Substitutions in a nanobody directed at a DUF3253 domain-containing protein

A loop arginine, set beside the largely nonpolar face of a helix, marks the site on the DUF3253 domain-containing protein that this nanobody (VHH) addresses. All structures and binding effects are computed rather than measured, with each variant judged by a model's score for its interface.

Target sequence: MSCVSDEQVRACILVMCAERGTEKSVCPSECARRLAEGHHDAWRGLMAVVREQGAQLAHDGRIHVLQKNQRVDPRTARGPIRYRIARAEQQQQQQQHQHQQQQ

Starting nanobody: QVQLVETGGGLVQPGGSLRLSCTASGFTLSNYDMTWYRQAPGKQRELVAVILSSGDATNYTDSVRGRFTISRDNTKNMVYLQMNSLKPEDTAVYYCNVFLDDSWGQGTQVTVSS

Here is the predicted structure of the unmutated complex.
Amino acid sequence: MSCVSDEQVRACILVMCAERGTEKSVCPSECARRLAEGHHDAWRGLMAVVREQGAQLAHDGRIHVLQKNQRVDPRTARGPIRYRIARAEQQQQQQQHQHQQQQ
Amino acid sequence: QVQLVETGGGLVQPGGSLRLSCTASGFTLSNYDMTWYRQAPGKQRELVAVILSSGDATNYTDSVRGRFTISRDNTKNMVYLQMNSLKPEDTAVYYCNVFLDDSWGQGTQVTVSS
């Protein structure tokens, strides 16, 4: 009867990114492994939901998705990615740009 | 004016419990993801727990998982941290904040010592 909700996945990504701070990053498999609590191979089954929720957090401006230490769009990026916490000022700047585009 | 005030700290023996409270004023707490951080002497401030604005999902840093519980009462505009099975390494000043905000209040001192 145990499952991992979308909100639990998001909370895990946010905690791990915040633990690493604004200068370091977390890979999706690290998040999946924490969510699986060390069960052998169970983390692989969580990779899809981790990537989905990471993309949603990036869209919401909560984290950045990175490749080779460069910010990328998670919906089009191919290959290995990482997550890094977005600073409050960066989140405000991103929200301002999205607001201006809608006007 | 926006304020977050932490209370509930104190001196406790190892294995004991404390409940910290965070009272928010000047904003609606339920609209924000809320956190507890802590800072031990000579160390950097570290994340302890998060509670999301949607769904009330929680998560914790590994060192407190299973011992601490973050919760909130939106009708009282308060966030709580229940700390059980306290250890000397939990000794720190504890801060409540909106997730990712870099403005910090006074915090509340927790000291775990035999």

Numbering is sequential along each chain and follows no antibody scheme. In the starting model, binder D33 forms a salt bridge with that arginine, target R62. CDR2 and nearby framework residues lie along the target helix from E7 to E19, while CDR3 reaches target L14, A18, I85 and Q91. Each variant is made from and compared with the parent, the best design so far, and all substitutions are in the binder.

(1) F99T replaces a CDR3 phenylalanine that rests against target L14, A18 and I85. The result is a predicted loss, and the parent is retained. The binder shifts, and of these partners T99 keeps only I85. A small, polar threonine probably covers too little of this hydrophobic patch.

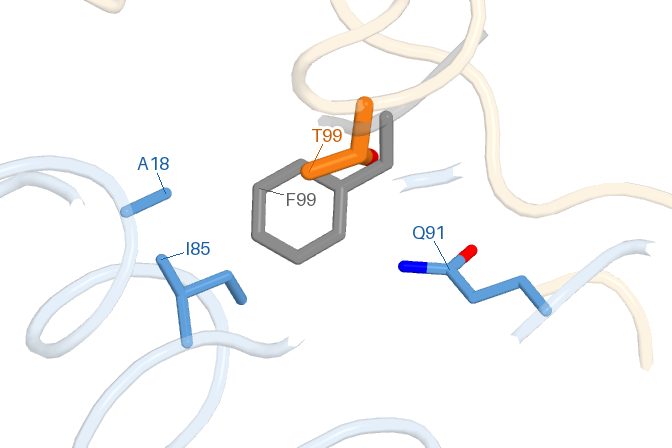
F99T near target A18, I85 and Q91, with the old binder laid onto the new pose, the old side chain gray, the new one orange and target residues blue. In every panel, a dashed line is a polar contact in that particular model; only those that persist from model to model count as bonds in the text.

(2) L100P alters the next CDR3 residue, which contacts target I85 and Q91. The variant is superior by the score and becomes the parent. P100 sits against target A88, Q91 and Q92, although binder F99 loses target I85. Proline restricts the backbone and may hold CDR3 in a shape suited to this edge of the site.

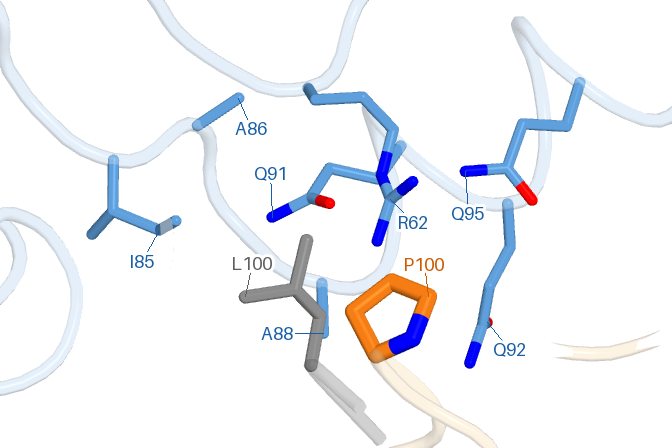
L100P among target residues including I85, A88, Q91 and Q92.

(3) S54K lengthens a CDR2 residue that only grazes target E7 and R10. A predicted gain follows, and K54 is carried forward. The lysine lies against target E7; binder L52 gains contact with target R10, and the P100 backbone hydrogen-bonds to target Q92. Greater reach and a positive charge near a glutamate may both help, though no salt bridge is modelled.

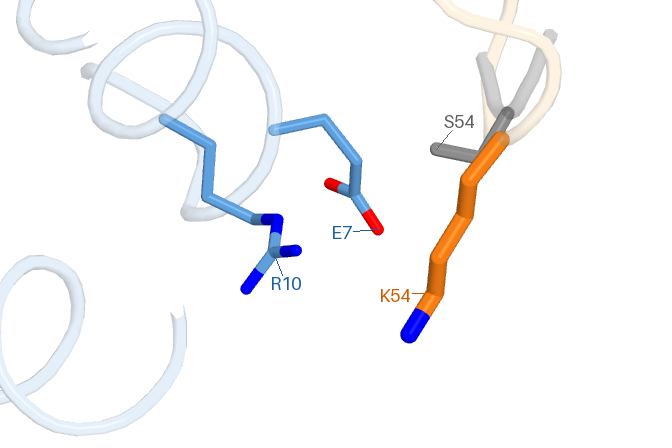
S54K beside target E7 and R10.

(4) Y32K exchanges a CDR1 tyrosine that has marginal contact with target Q95. The score is essentially unchanged, so the parent stays. K32 finds no steady partner, and the hydrogen bond from binder P100 to target Q92 disappears. Neither that bond nor the tyrosine seems to contribute much.

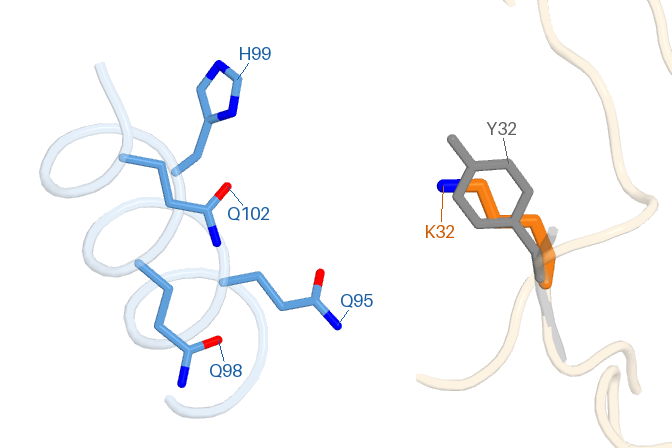
Y32K with target Q95, Q98, H99 and Q102.

(5) F99I+D101G changes two CDR3 residues. In the parent, F99 contacts target L14 and makes a backbone hydrogen bond to target Q95, while D101 brushes target Q92. By the score the pair is superior, and both substitutions are kept. In a shifted pose, I99 meets target L14, R62 and I85, and G101 has no steady contact. Binder D33 settles against target L14 and R62, while binder K54 leaves target E7. Isoleucine preserves the hydrophobicity that threonine lacks, and glycine may let the loop adjust, but their contributions cannot be separated.

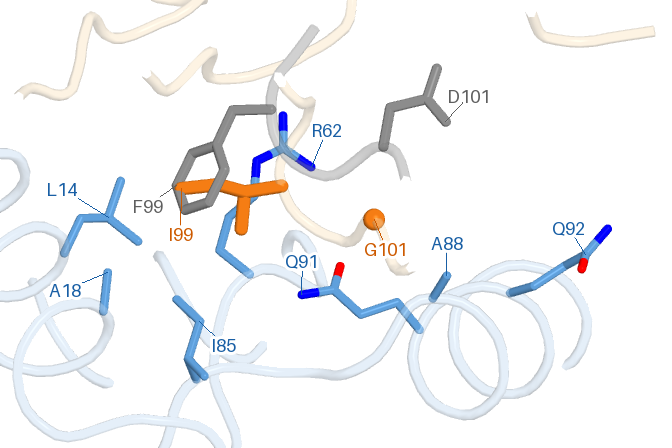
F99I+D101G with target residues including L14, R62, I85 and Q92.

(6) D102Y puts an aromatic ring in place of a CDR3 aspartate that lies against target A88. The predicted loss is large, and D102 is retained. Y102 instead contacts target Q92 and hydrogen-bonds to Q95. The target's glutamine-rich tail may be a poorer anchor than A88, although the contacts do not explain the size of the loss.

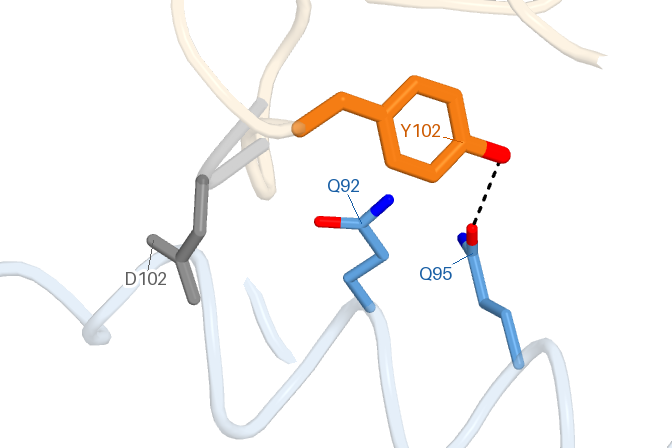
D102Y near target Q92 and Q95, with the old binder laid onto the new pose.

(7) V50L enlarges a CDR2 residue seated on target V15. Variant and parent are about level by the score, and valine stays. L50 spans target A11, L14 and V15, but binder D33 loses target L14 and binder I99 loses target R62. The wider coverage of the helix appears to be offset by losses nearby.

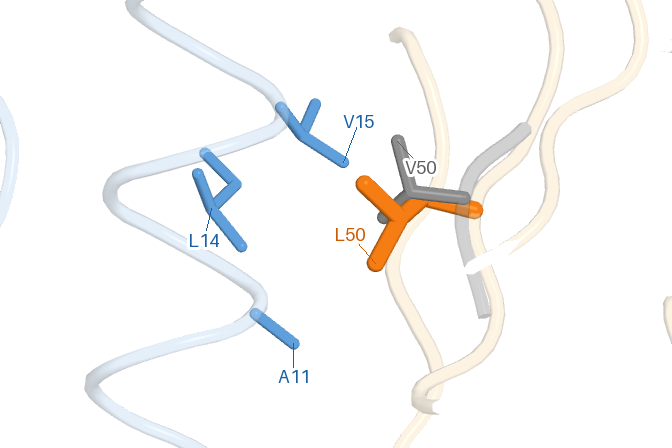
V50L with target A11, L14 and V15.

(8) D33S+P100L replaces both the aspartate that contacts target L14 and pairs with R62, and the proline now lying along target A86, R87 and A88. This variant is far inferior by the score and is dropped. The model cannot place it with confidence, so no new contacts can be described. Removal of the salt bridge is a plausible cause, as is undoing the earlier proline substitution.

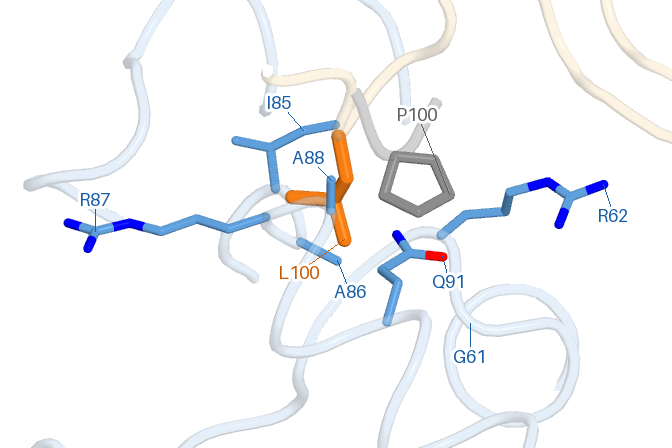
P100L near target residues including A86, R87 and A88, with the variant laid onto the parent's pose.

(9) D56L+G101A alters a CDR2 aspartate that skims target E7 and a glycine with no steady target contact. A large predicted loss leaves the parent in place. Neither new residue engages the target, yet binder L47 and T61 lose target E19, and binder I99 loses target L14. The effect seems indirect, perhaps from an exposed leucine or from a CDR3 backbone that needs glycine's freedom.

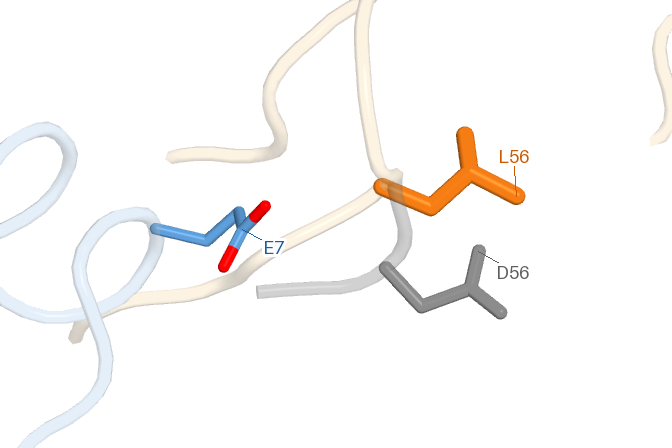
D56L with target E7.

(10) G101N+D102N places asparagines at that same glycine and at the aspartate resting on target A88. The variant is inferior by the score and is not kept. Both asparagines make only glancing contact with A88, and binder L47 and T61 again lose target E19. As that loss accompanies both replacements of G101, loop geometry may be involved, though removing the charge of D102 could also matter.

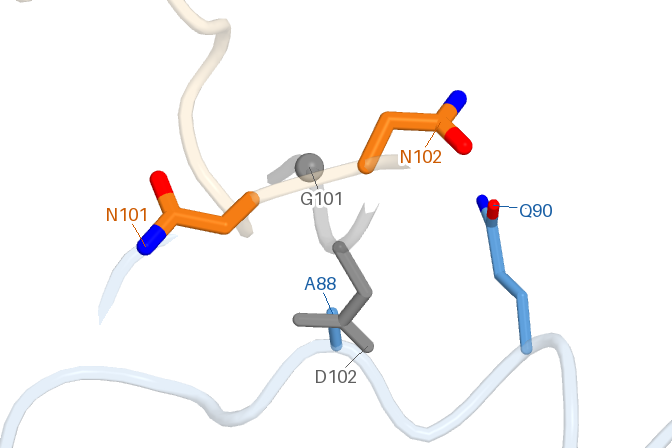
G101N+D102N near target A88 and Q90, with the old binder laid onto the new pose.

(11) S53T+D56E makes conservative changes in CDR2, where S53 lightly touches target R62 and D56 lightly touches target E7. The outcome is a predicted gain, and this variant becomes the parent. T53 remains marginal, whereas E56 now lies against E7, and binder V50 adds target L14. Glutamate's extra methylene may improve packing despite the like charges, but neither substitution is tested alone.

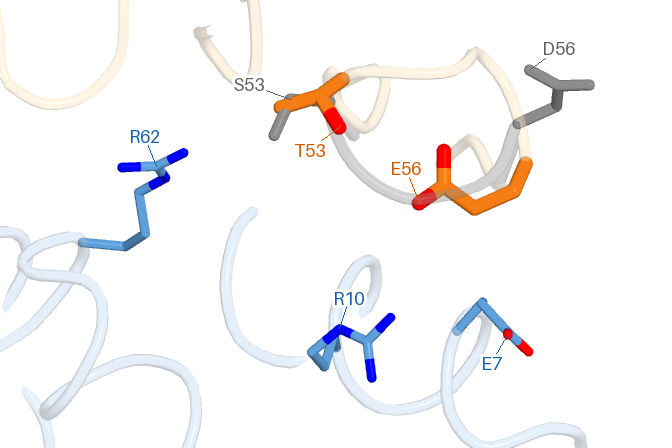
S53T+D56E with target E7, R10 and R62.

(12) V50H+N59L changes two residues facing the helix: V50 contacts target L14 and V15, and N59 contacts target A11, C12 and V15. By the score the result is far inferior, and the parent stands. The pose shifts, with H50 trading L14 for A11 and L59 giving up A11. Binder D33 also loses its packing against target L14 and R62. A polar ring probably suits this nonpolar surface poorly, although L59 may share responsibility.

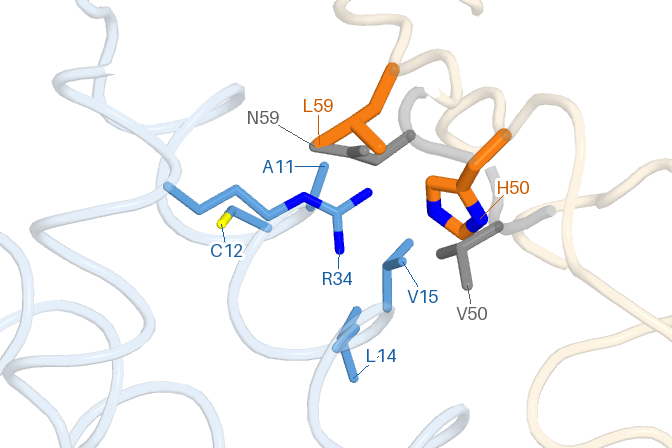
V50H+N59L with target A11, C12, L14, V15 and R34.

(13) N31D+I99E introduces acids at N31, whose backbone hydrogen-bonds to target R62, and at I99, which contacts target L14, R62 and I85. The pair brings a large predicted loss and is discarded. In a shifted pose, E99 forms a salt bridge with R62 but abandons L14 and I85, and D31 has no steady contact. Binder K54 also pairs with target E7. The new salt bridges apparently cannot make up for the lost hydrophobic packing and backbone bond.

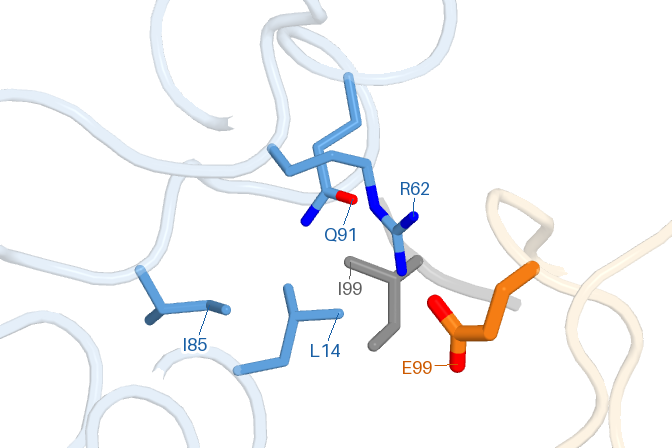
I99E with target L14, R62, I85 and Q91.

(14) L52N swaps a CDR2 leucine lying against target E7 and A11 for a polar residue of similar size. The variant is far inferior by the score, so leucine remains. The binder adopts a different pose, with N52 hydrogen-bonded to target E19, several turns along the helix. This suggests that the nonpolar contact of L52 helps set the binder's position.

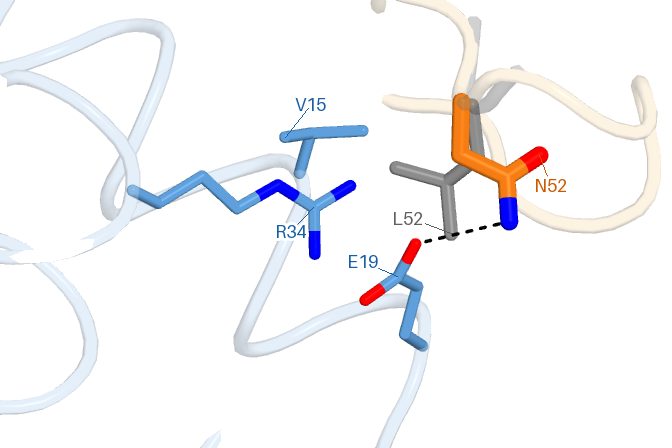
L52N near target V15, E19 and R34, with the old binder laid onto the new pose.

(15) D33E+V50T lengthens the aspartate that contacts target L14 and R62, and puts a hydroxyl where valine meets target L14 and V15. The predicted loss is again large, and neither change is kept. E33 preserves the salt bridge and the L14 contact but no longer nestles against R62, while T50 keeps only V15. The backbone bond from binder N31 to R62 is also lost. The longer acid, the added polarity or both may be responsible.

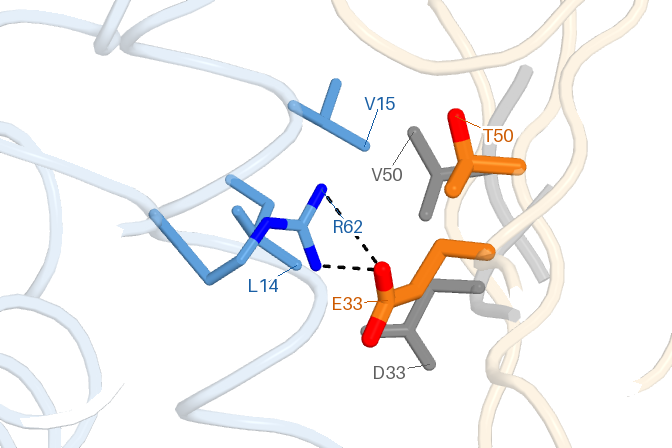
D33E+V50T with target L14, V15 and R62.

(16) V50Y installs an aromatic side chain at the valine contacting target L14 and V15. It is far inferior to the parent by the score and is set aside. Y50 keeps both partners, but binder D33 and I99 lose target L14, and binder N31 loses its bond to target R62. The ring probably crowds its neighbours more than leucine does.

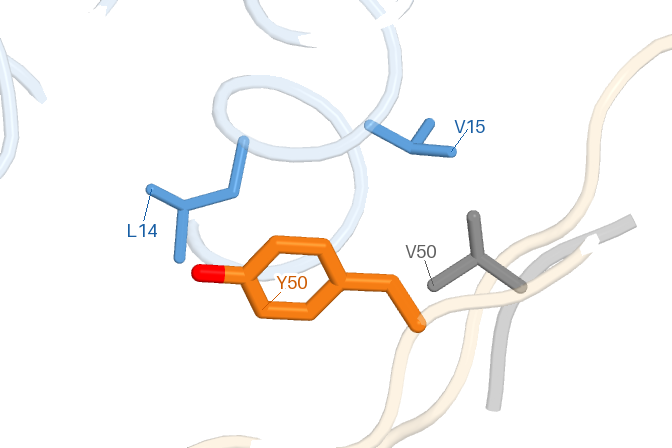
V50Y with target L14 and V15.

The best design overall is variant 11, which carries S53T+S54K+D56E+F99I+L100P+D101G. It is far superior to the starting nanobody by the score, and its interface is predicted with confidence.

Final nanobody: QVQLVETGGGLVQPGGSLRLSCTASGFTLSNYDMTWYRQAPGKQRELVAVILTKGEATNYTDSVRGRFTISRDNTKNMVYLQMNSLKPEDTAVYYCNVIPGDSWGQGTQVTVSS

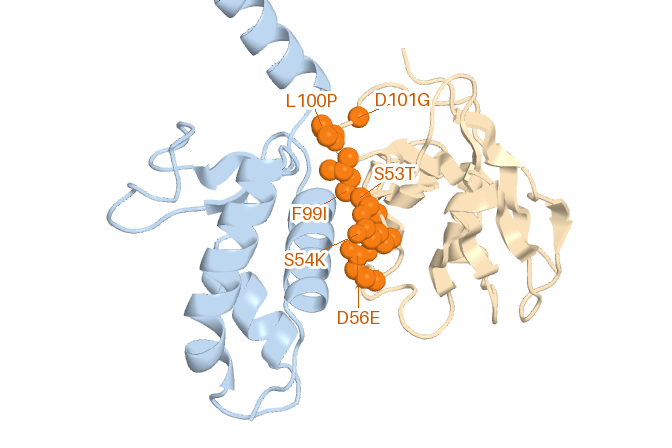
The whole final complex, with the target pale blue, the binder pale orange and side chains that differ from the start as orange spheres.

The predictions favor a binder that closes around target L14 and R62 while covering the helix face at A11 and V15. On the binder, this means a short acid at position 33 to pair with the arginine, a backbone hydrogen bond from position 31, and a hydrophobic residue such as isoleucine at 99. Along the helix, they favor valine or leucine at 50 and leucine at 52, supported by L47 and N59, with E56 and A57 against target E7. Binder T61 adds a hydrogen bond to target E19, and binder D62 a salt bridge to target R34. In CDR3, proline, glycine and aspartate at 100 to 102 suit the target loop from A86 to A88.

The predictions disfavor polar residues at binder positions 52 and 99 and tyrosine at 50 or 102. Polar residues at 50 and replacements of D33 or G101 also look unfavorable, though that evidence comes only from paired substitutions. An added hydrogen bond or salt bridge is not expected to help when it displaces close packing at this site.